A tryptophan juts from a helix of the target, a DUF6455 domain-containing protein from Yoonia sediminilitoris, beside a tyrosine and between two positively charged side chains. A 92-residue minibinder lays two helices across this patch and the helical surface next to it. Nothing here was tested at the bench: every structure and every effect on binding is a model's prediction.

Target sequence: MKPMGEPRKHYWQVLKMANATGTPLQAAFEDGDLGSADFADLITKCQRCPQPEKCSVILDRVRKLPDTPDFCPNRETYARLRRQA

Starting binder: QESLEELKEQIPMLEIMLKRLVEMEEQGKDPEVINELLKIMLELLIELAESVGAKKIAKEIKKVLKNFEKMDRKEVFRIAKRFIDEIKKALQ

Structure prediction before any mutation:
């Protein structure tokens, strides 16, 4: 039986981190600042996160973060999207 | 598991994503990206369907996902569109 929801889990982790850091992910996707390949890359990189449990703990405890954690493989992309907004 | 409200908030994103994936298919671009995002979309639609009590829809989506690699992707796009529309009706 295939593990249910692992790609789906990281879809949600990407959205939650973007929301917590004030990154306008949906708007960027709608406006074309983030393409579909770029969005898929966010998910793939999140699946390869070096500290996924730490990320989950942080996102369960806080609504907002002042910046993306240093361990997050998507940190630079989130920062770029915030600058382009 | 995400709440029904969190899942409902994703419907606009799913609609936009489907449009973008259809456009990519028409341009002959990045079939592996299309497959990856389409599978995630189907998984979210299963979760939505189950949350609204649409068990028949959820079962149908699970069959599409199980047979994903054997199906014509254009047919999967049409089916995903129908599932989104049916789920939206169930939420009214």
């Amino acid at each position: 039986m295939k593990p249910m929801g692992e790609p789906r889990k990281h879809y949600w982790q990407v959205l939650k981190m973007a929301n917590a850091t004030g990154t306008p992910l949906q708007a960027a996707f709608e406006d074309g600042d983030l393409g579909s390949a770029d969005f898929a890359d966010l998910i793939t990189k999140c699946q390869r996160c070096p500290q996924p449990e730490k990320c989950s703990v942080i996102l369960d405890r806080v609504r907002k973060l002042p910046d993306t954690p240093d361990f997050c493989p998507n940190r630079e992309t989130y920062a770029r999207l915030r600058r382009q907004a | 598991q995400e709440s029904l409200e969190e899942l409902k908030e994703q419907i606009p994103m799913l609609e936009i994503m489907l449009k973008r994936l259809v456009e990519m298919e028409e341009q002959g671009k990045d079939p592996e990206v299309i497959n990856e995002l389409l599978k995630i979309m189907l998984e979210l639609l299963i979760e939505l369907a189950e949350s609204v009590g649409a068990k028949k829809i959820a079962k149908e989506i699970k069959k599409v996902l199980k047979n994903f690699e054997k199906m014509d992707r254009k047919e999967v796009f049409r089916i995903a569109k129908r599932f989104i529309d049916e789920i939206k009706k169930a939420l009214q």

Each variant is compared with the parent, the best design so far.

The swap E2->P falls in the binder's opening loop, where the glutamate rests on that tryptophan, target W12, and forms a salt bridge with target K16. The model says the interface stays about as strong. Proline keeps the W12 contact without the charge pair, so that pair appears dispensable.

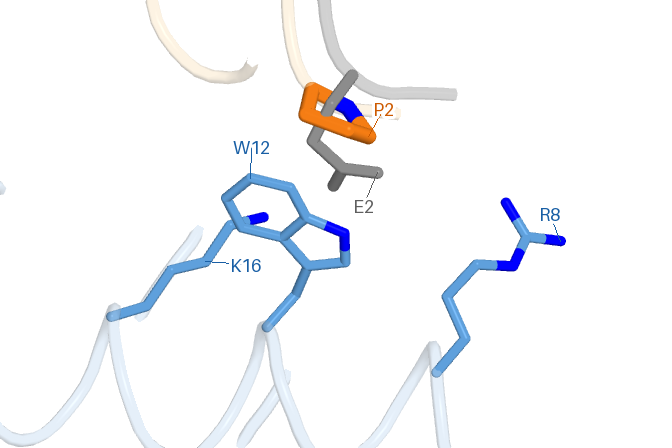
E2->P with target R8, W12 and K16; in close-ups the old side chain is gray, the new one orange and the target's residues blue. Here and below, any dashes link polar atoms that lie close in one sampled model; the text goes by what most predictions agree on, which may be fewer bonds.

One variant combines E6->V, R20->N and L37->V. Binder E6 grazes target W12, R20 lies on target F29 and hydrogen-bonds to the E30 backbone, and L37 covers target S36 and A40. What this does to predicted binding is reduce it sharply. V6 settles on W12, but N20 trades its partners for S36, which binder L21 now also touches, and V37 reaches only A40. Shortening two interface side chains may cost more than valine gains.

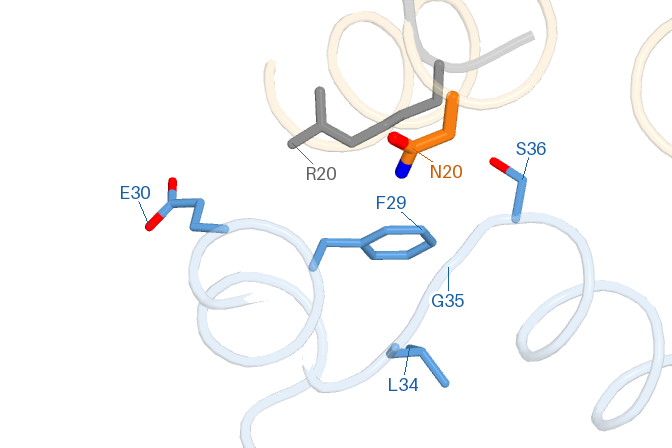
R20->N with target F29, E30, L34, G35 and S36.

E2->L returns to the glutamate beside target W12 and K16. This variant is predicted to bind less strongly than the parent. Like proline, leucine keeps W12 and loses the salt bridge, so the contacts do not explain the difference.

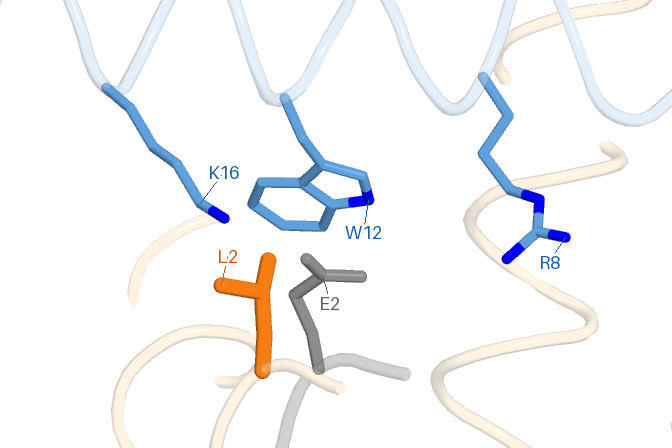
E2->L with target R8, W12 and K16.

M24->L, E43->A and E47->D come together. M24, on the binder's first helix, touches target S36; both glutamates, on its second, lie against target R8, with E47 forming a salt bridge. By the model's estimate, these swaps may render the binder more potent, and the variant becomes the parent. L24 only skims S36, A43 still meets R8, and D47 keeps the salt bridge. A shorter acid may hold the arginine with less loss of flexibility, but no swap can be credited alone.

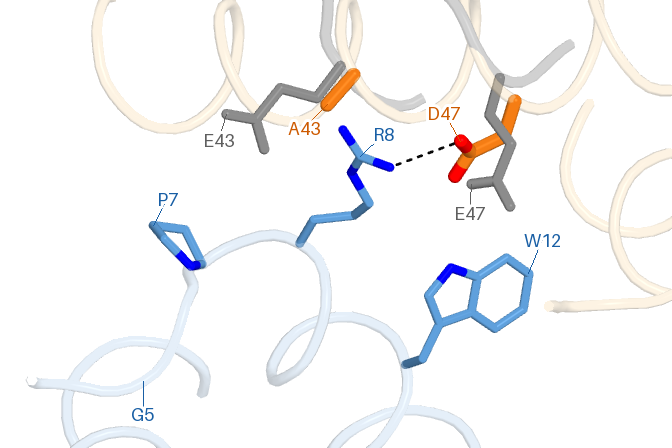
E43->A and E47->D with target G5, P7, R8 and W12.

A43->L enlarges the new alanine against target R8. Computed for this swap: essentially unaltered binding. Leucine also leans on R8, suggesting that the position has room for bulk but does not reward it. Alanine stays.

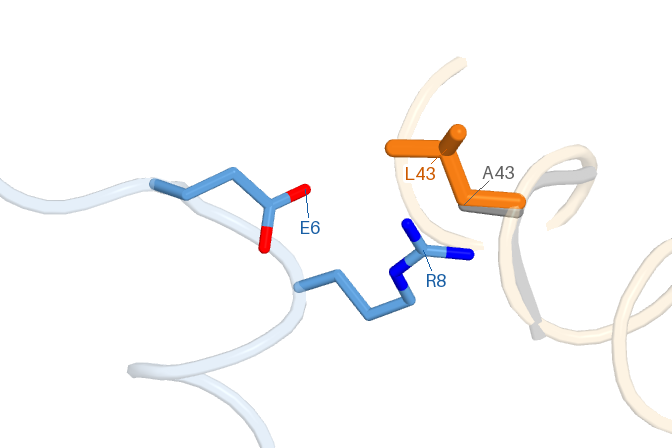
A43->L with target E6 and R8.

L7->K, R20->H and V33->A alter the binder's contacts with target W12, with F29 and E30, and with S36 and A37, respectively. Together they greatly weaken predicted binding. The model cannot place the binder reliably, so no new contacts can be read. A charge replacing leucine on the tryptophan and two shortened side chains are all plausible causes.

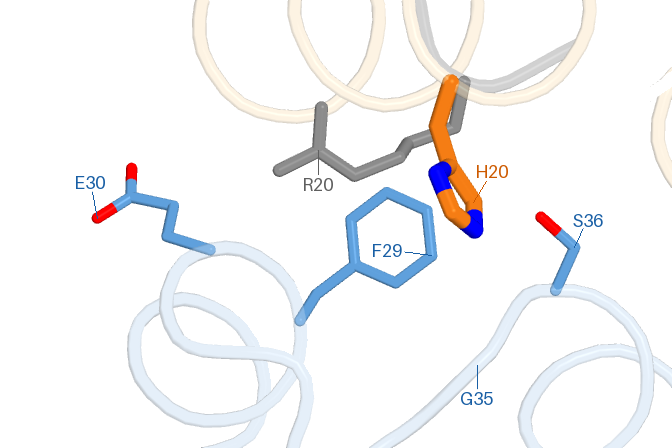
R20->H with target F29, E30, G35 and S36.

K39->Q changes a lysine on the binder's second helix that has no consistent partner on the target. The model says the interface is about as strong as before. Glutamine picks up target M4, but this peripheral contact seems to add little, and lysine is retained.

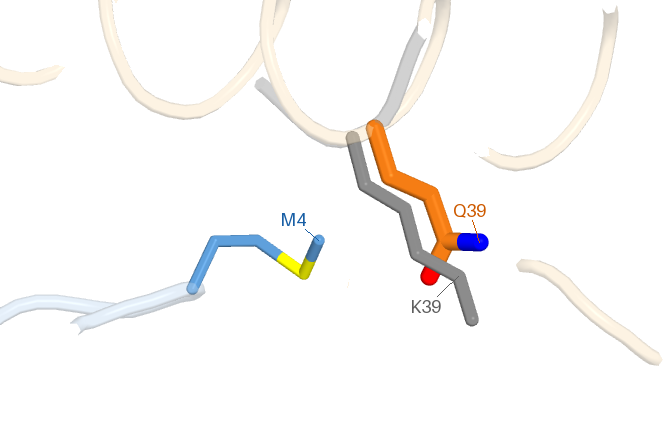
K39->Q with target M4.

E6->D shortens the binder glutamate that brushes target W12. What it does to predicted binding is essentially nothing. Aspartate sits more fully against the ring, yet a small charged group probably gains little there. The parent stands.

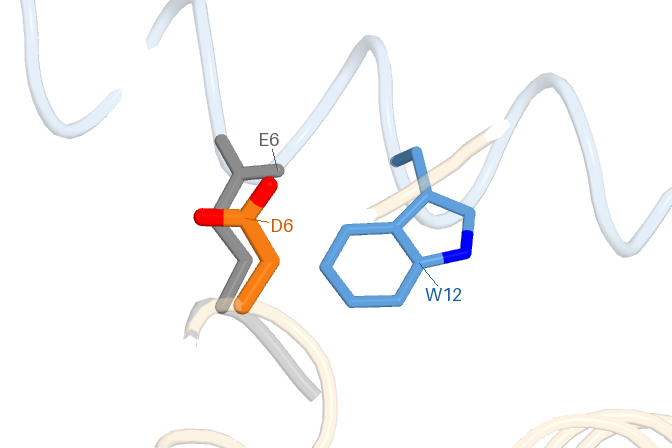
E6->D with target W12.

I16->M replaces a first-helix residue lying on target F29 and E30. The variant is expected to bind about as strongly as the parent. Methionine keeps both partners, and binder R20 adds a hydrogen bond to the F29 backbone. Either nonpolar side chain seems adequate, and isoleucine remains.

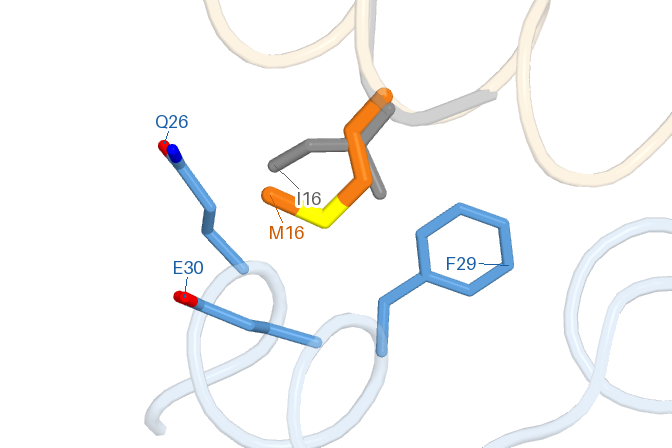
I16->M with target Q26, F29 and E30.

Q1->H, M13->P and I16->V form one variant. Binder Q1 has no lasting target contact, M13 nestles among target Q26, F29 and F39, and I16 meets F29 and E30. In the prediction, the trio may render the binder far less potent. No dependable pose emerges. Proline is a natural suspect, since it removes methionine's reach and could distort the helix, but it is not tested alone.

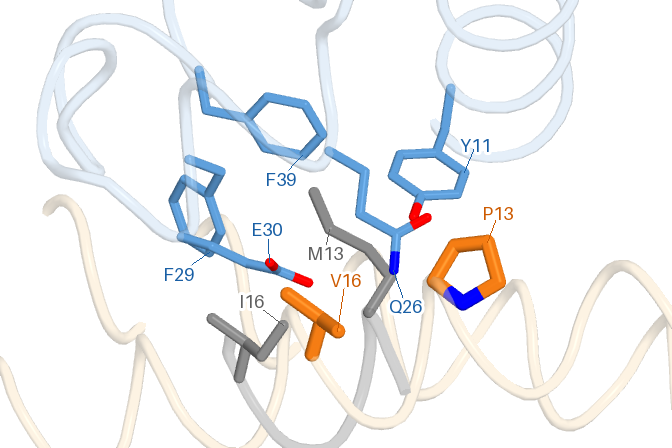
I16->V and M13->P with target Y11, Q26, F29, E30 and F39.

E2->P reappears with R20->K and L44->A. Binder E2 meets target W12 and K16, R20 meets F29 and E30, and L44, on the second helix, rests on Y11 and W12. Computed for the combination: much weaker binding. P2 keeps W12 and A44 keeps both rings, while K20 touches F29 and E30 without the backbone hydrogen bond. Binder L14 and M17 gain target Y11 and D47 hydrogen-bonds to W12, but Q10 loses its hold on Y11 and E36 its hydrogen bond to target T44. Since E2->P was tolerated alone, the other swaps probably drive this rearrangement.

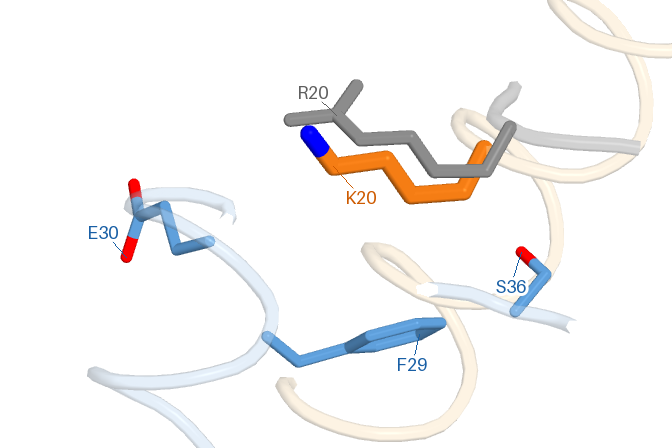
R20->K with target F29, E30 and S36.

E2->I, A43->Q and L44->W change the binder residues facing target W12 and K16, R8, and the Y11 and W12 rings, respectively. They are predicted to weaken binding severely. The binder's placement becomes uncertain. Tryptophan may crowd the two rings, though the other swaps could contribute.

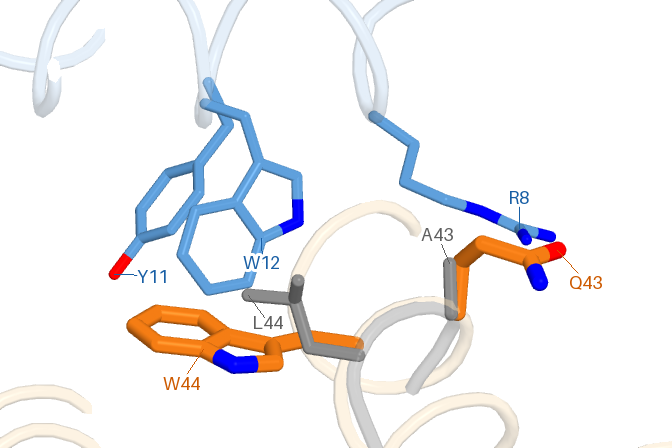
L44->W and A43->Q, laid onto the parent's pose, with target R8, Y11 and W12.

M13->E puts an acid in place of the binder methionine among target Q26, F29 and F39. The model says this greatly weakens the interface, and it finds no convincing arrangement for the pair. Burying a charge against two phenylalanines would cost its hydration, with no opposite charge in return.

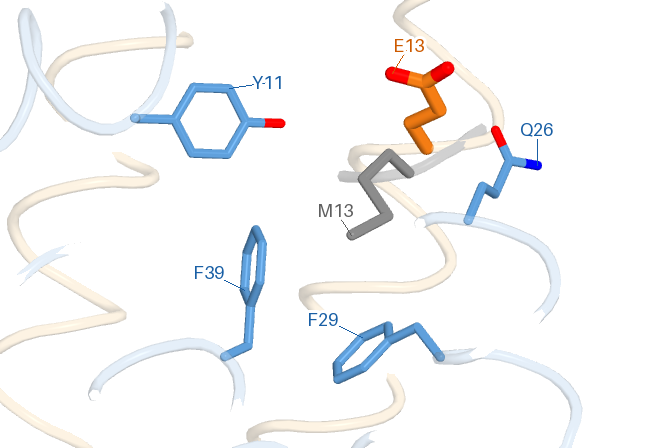
M13->E, laid onto the parent's pose, with target Y11, Q26, F29 and F39.

E2->R, R20->H and D47->Q replace the binder's salt-bridge partners for target K16 and R8, along with its arginine on F29 and E30. What they do to predicted binding is cut it drastically. The pose is unresolved. R2 could repel K16, neutral Q47 cannot form a salt bridge, and histidine lacks arginine's reach; their shares cannot be separated.

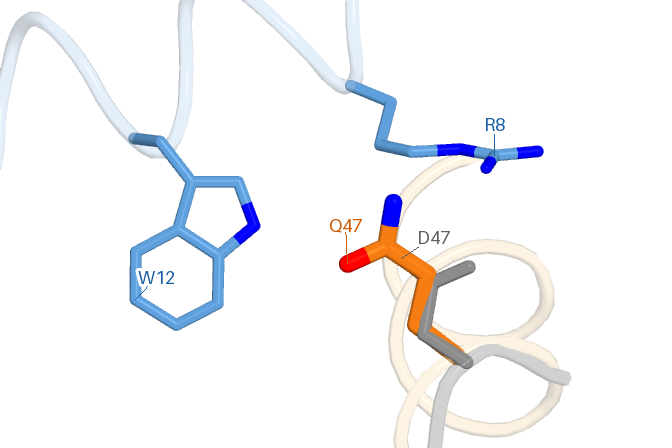
D47->Q, laid onto the parent's pose, with target R8 and W12.

L44->M exchanges the binder's leucine on target Y11 and W12 for an unbranched side chain of similar size. The variant is predicted to bind far less strongly than the parent. Methionine touches both rings and binder M17 gains Y11, but Q10 no longer packs against Y11 and E36 loses its hydrogen bond to target T44. Similar shifts accompanied L44->A, suggesting that leucine's shape helps seat both helices.

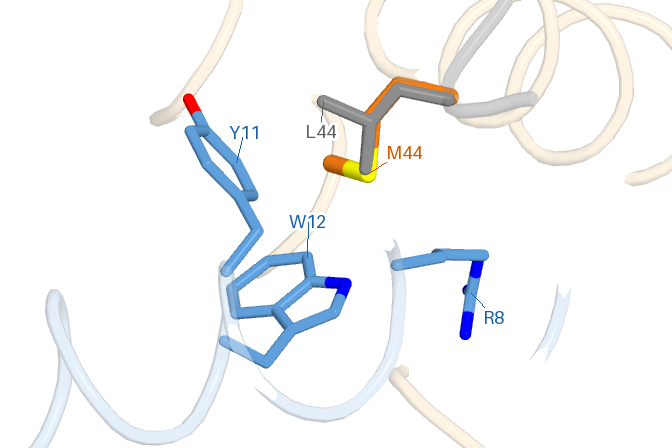
L44->M with target R8, Y11 and W12.

P12->N, R20->K and A43->M are made together. Binder P12 scarcely reaches target Q26, R20 holds F29 and E30, and A43 adjoins R8. According to the model, they may render the binder much less potent. No trustworthy complex results. Leucine was tolerated at 43, so the other two swaps are likelier causes.

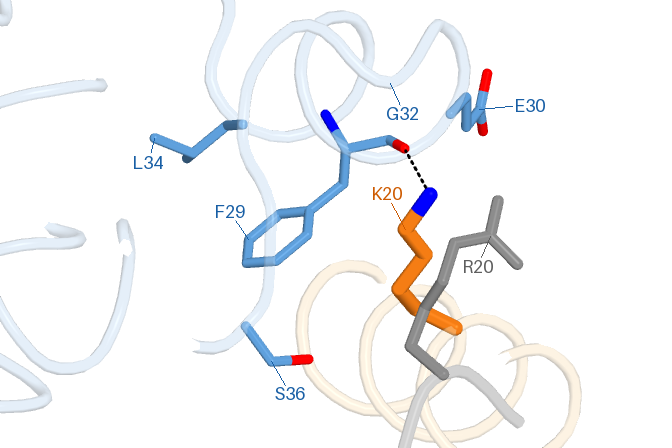
R20->K with target F29, E30, G32, L34 and S36.

Q10->V removes a first-helix glutamine that hydrogen-bonds to target Y11 and lies against Y11 and W12. Computed for this swap: far weaker binding, with no reliable pose. Valine is shorter, less suited to a helix and has no side-chain group for that bond, so nonpolar character alone appears insufficient beside these rings.

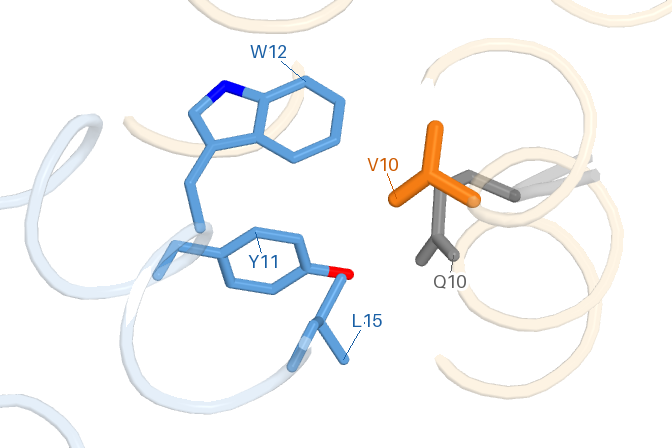
Q10->V with target Y11, W12 and L15.

P12->I replaces the binder proline that just skims target Q26. It weakens predicted binding markedly, leaving the docking in doubt. So faint a contact does not explain the loss; proline may shape the first helix in a way its neighbours depend on.

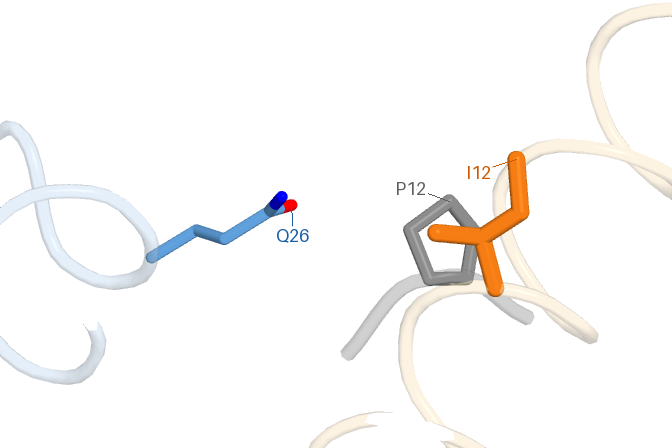
P12->I, laid onto the parent's pose, with target Q26.

M13->F sets a ring in place of the binder methionine among target Q26, F29 and F39. The model says this strengthens the interface, and the variant becomes the parent. Phenylalanine keeps those partners and also reaches target Y11, while binder R20 gains a hydrogen bond to the F29 backbone. That bond also appeared with I16->M without benefit, so better filling of the aromatic pocket is the likelier reason. A nonpolar pocket would also explain why glutamate fares so poorly.

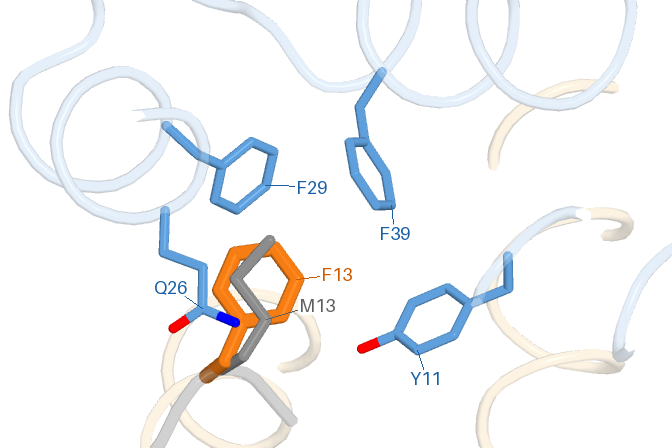
M13->F with target Y11, Q26, F29 and F39.

The best design overall carries M13->F, M24->L, E43->A and E47->D. Its interface is modelled with confidence, and it is predicted to bind better than the starting binder.

Final binder: QESLEELKEQIPFLEIMLKRLVELEEQGKDPEVINELLKIMLALLIDLAESVGAKKIAKEIKKVLKNFEKMDRKEVFRIAKRFIDEIKKALQ

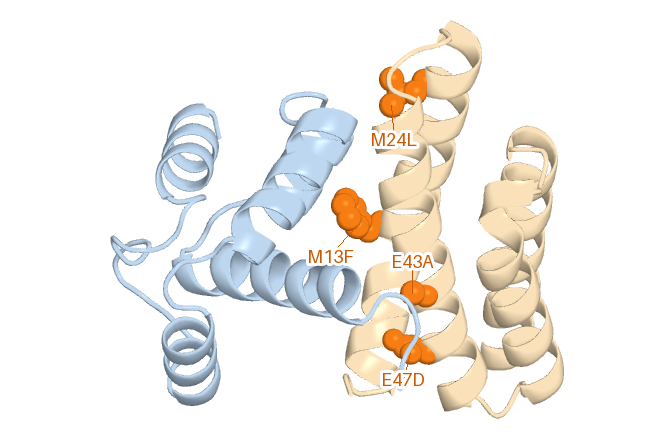
The final complex, with the target pale blue, the binder pale orange and side chains that differ from the start as orange spheres.

For this target, the predictions favor a binder that fits the aromatic residues closely. Binder position 13 prefers phenylalanine in the pocket of target Y11, F29 and F39, flanked by nonpolar residues at 16 and 17. Against target Y11 and W12, they favor a hydrogen-bonding glutamine at 10 and leucine at 44. Binder L7, V33, L37 and I40 supply further packing, and E36 hydrogen-bonds to target T44, though none was varied alone.

At the edges, the favored design pairs an aspartate at 47 with target R8 and uses arginine at 20 to reach the backbone of target F29 and E30. Every variant lacking that arginine is predicted to bind much worse, but each carries other swaps too. Binder positions 6, 39 and 43 tolerate some change without gain. The predictions argue against an acid at 13, valine at 10, leucine at 2, isoleucine in place of proline at 12, and even a change as mild as methionine at 44.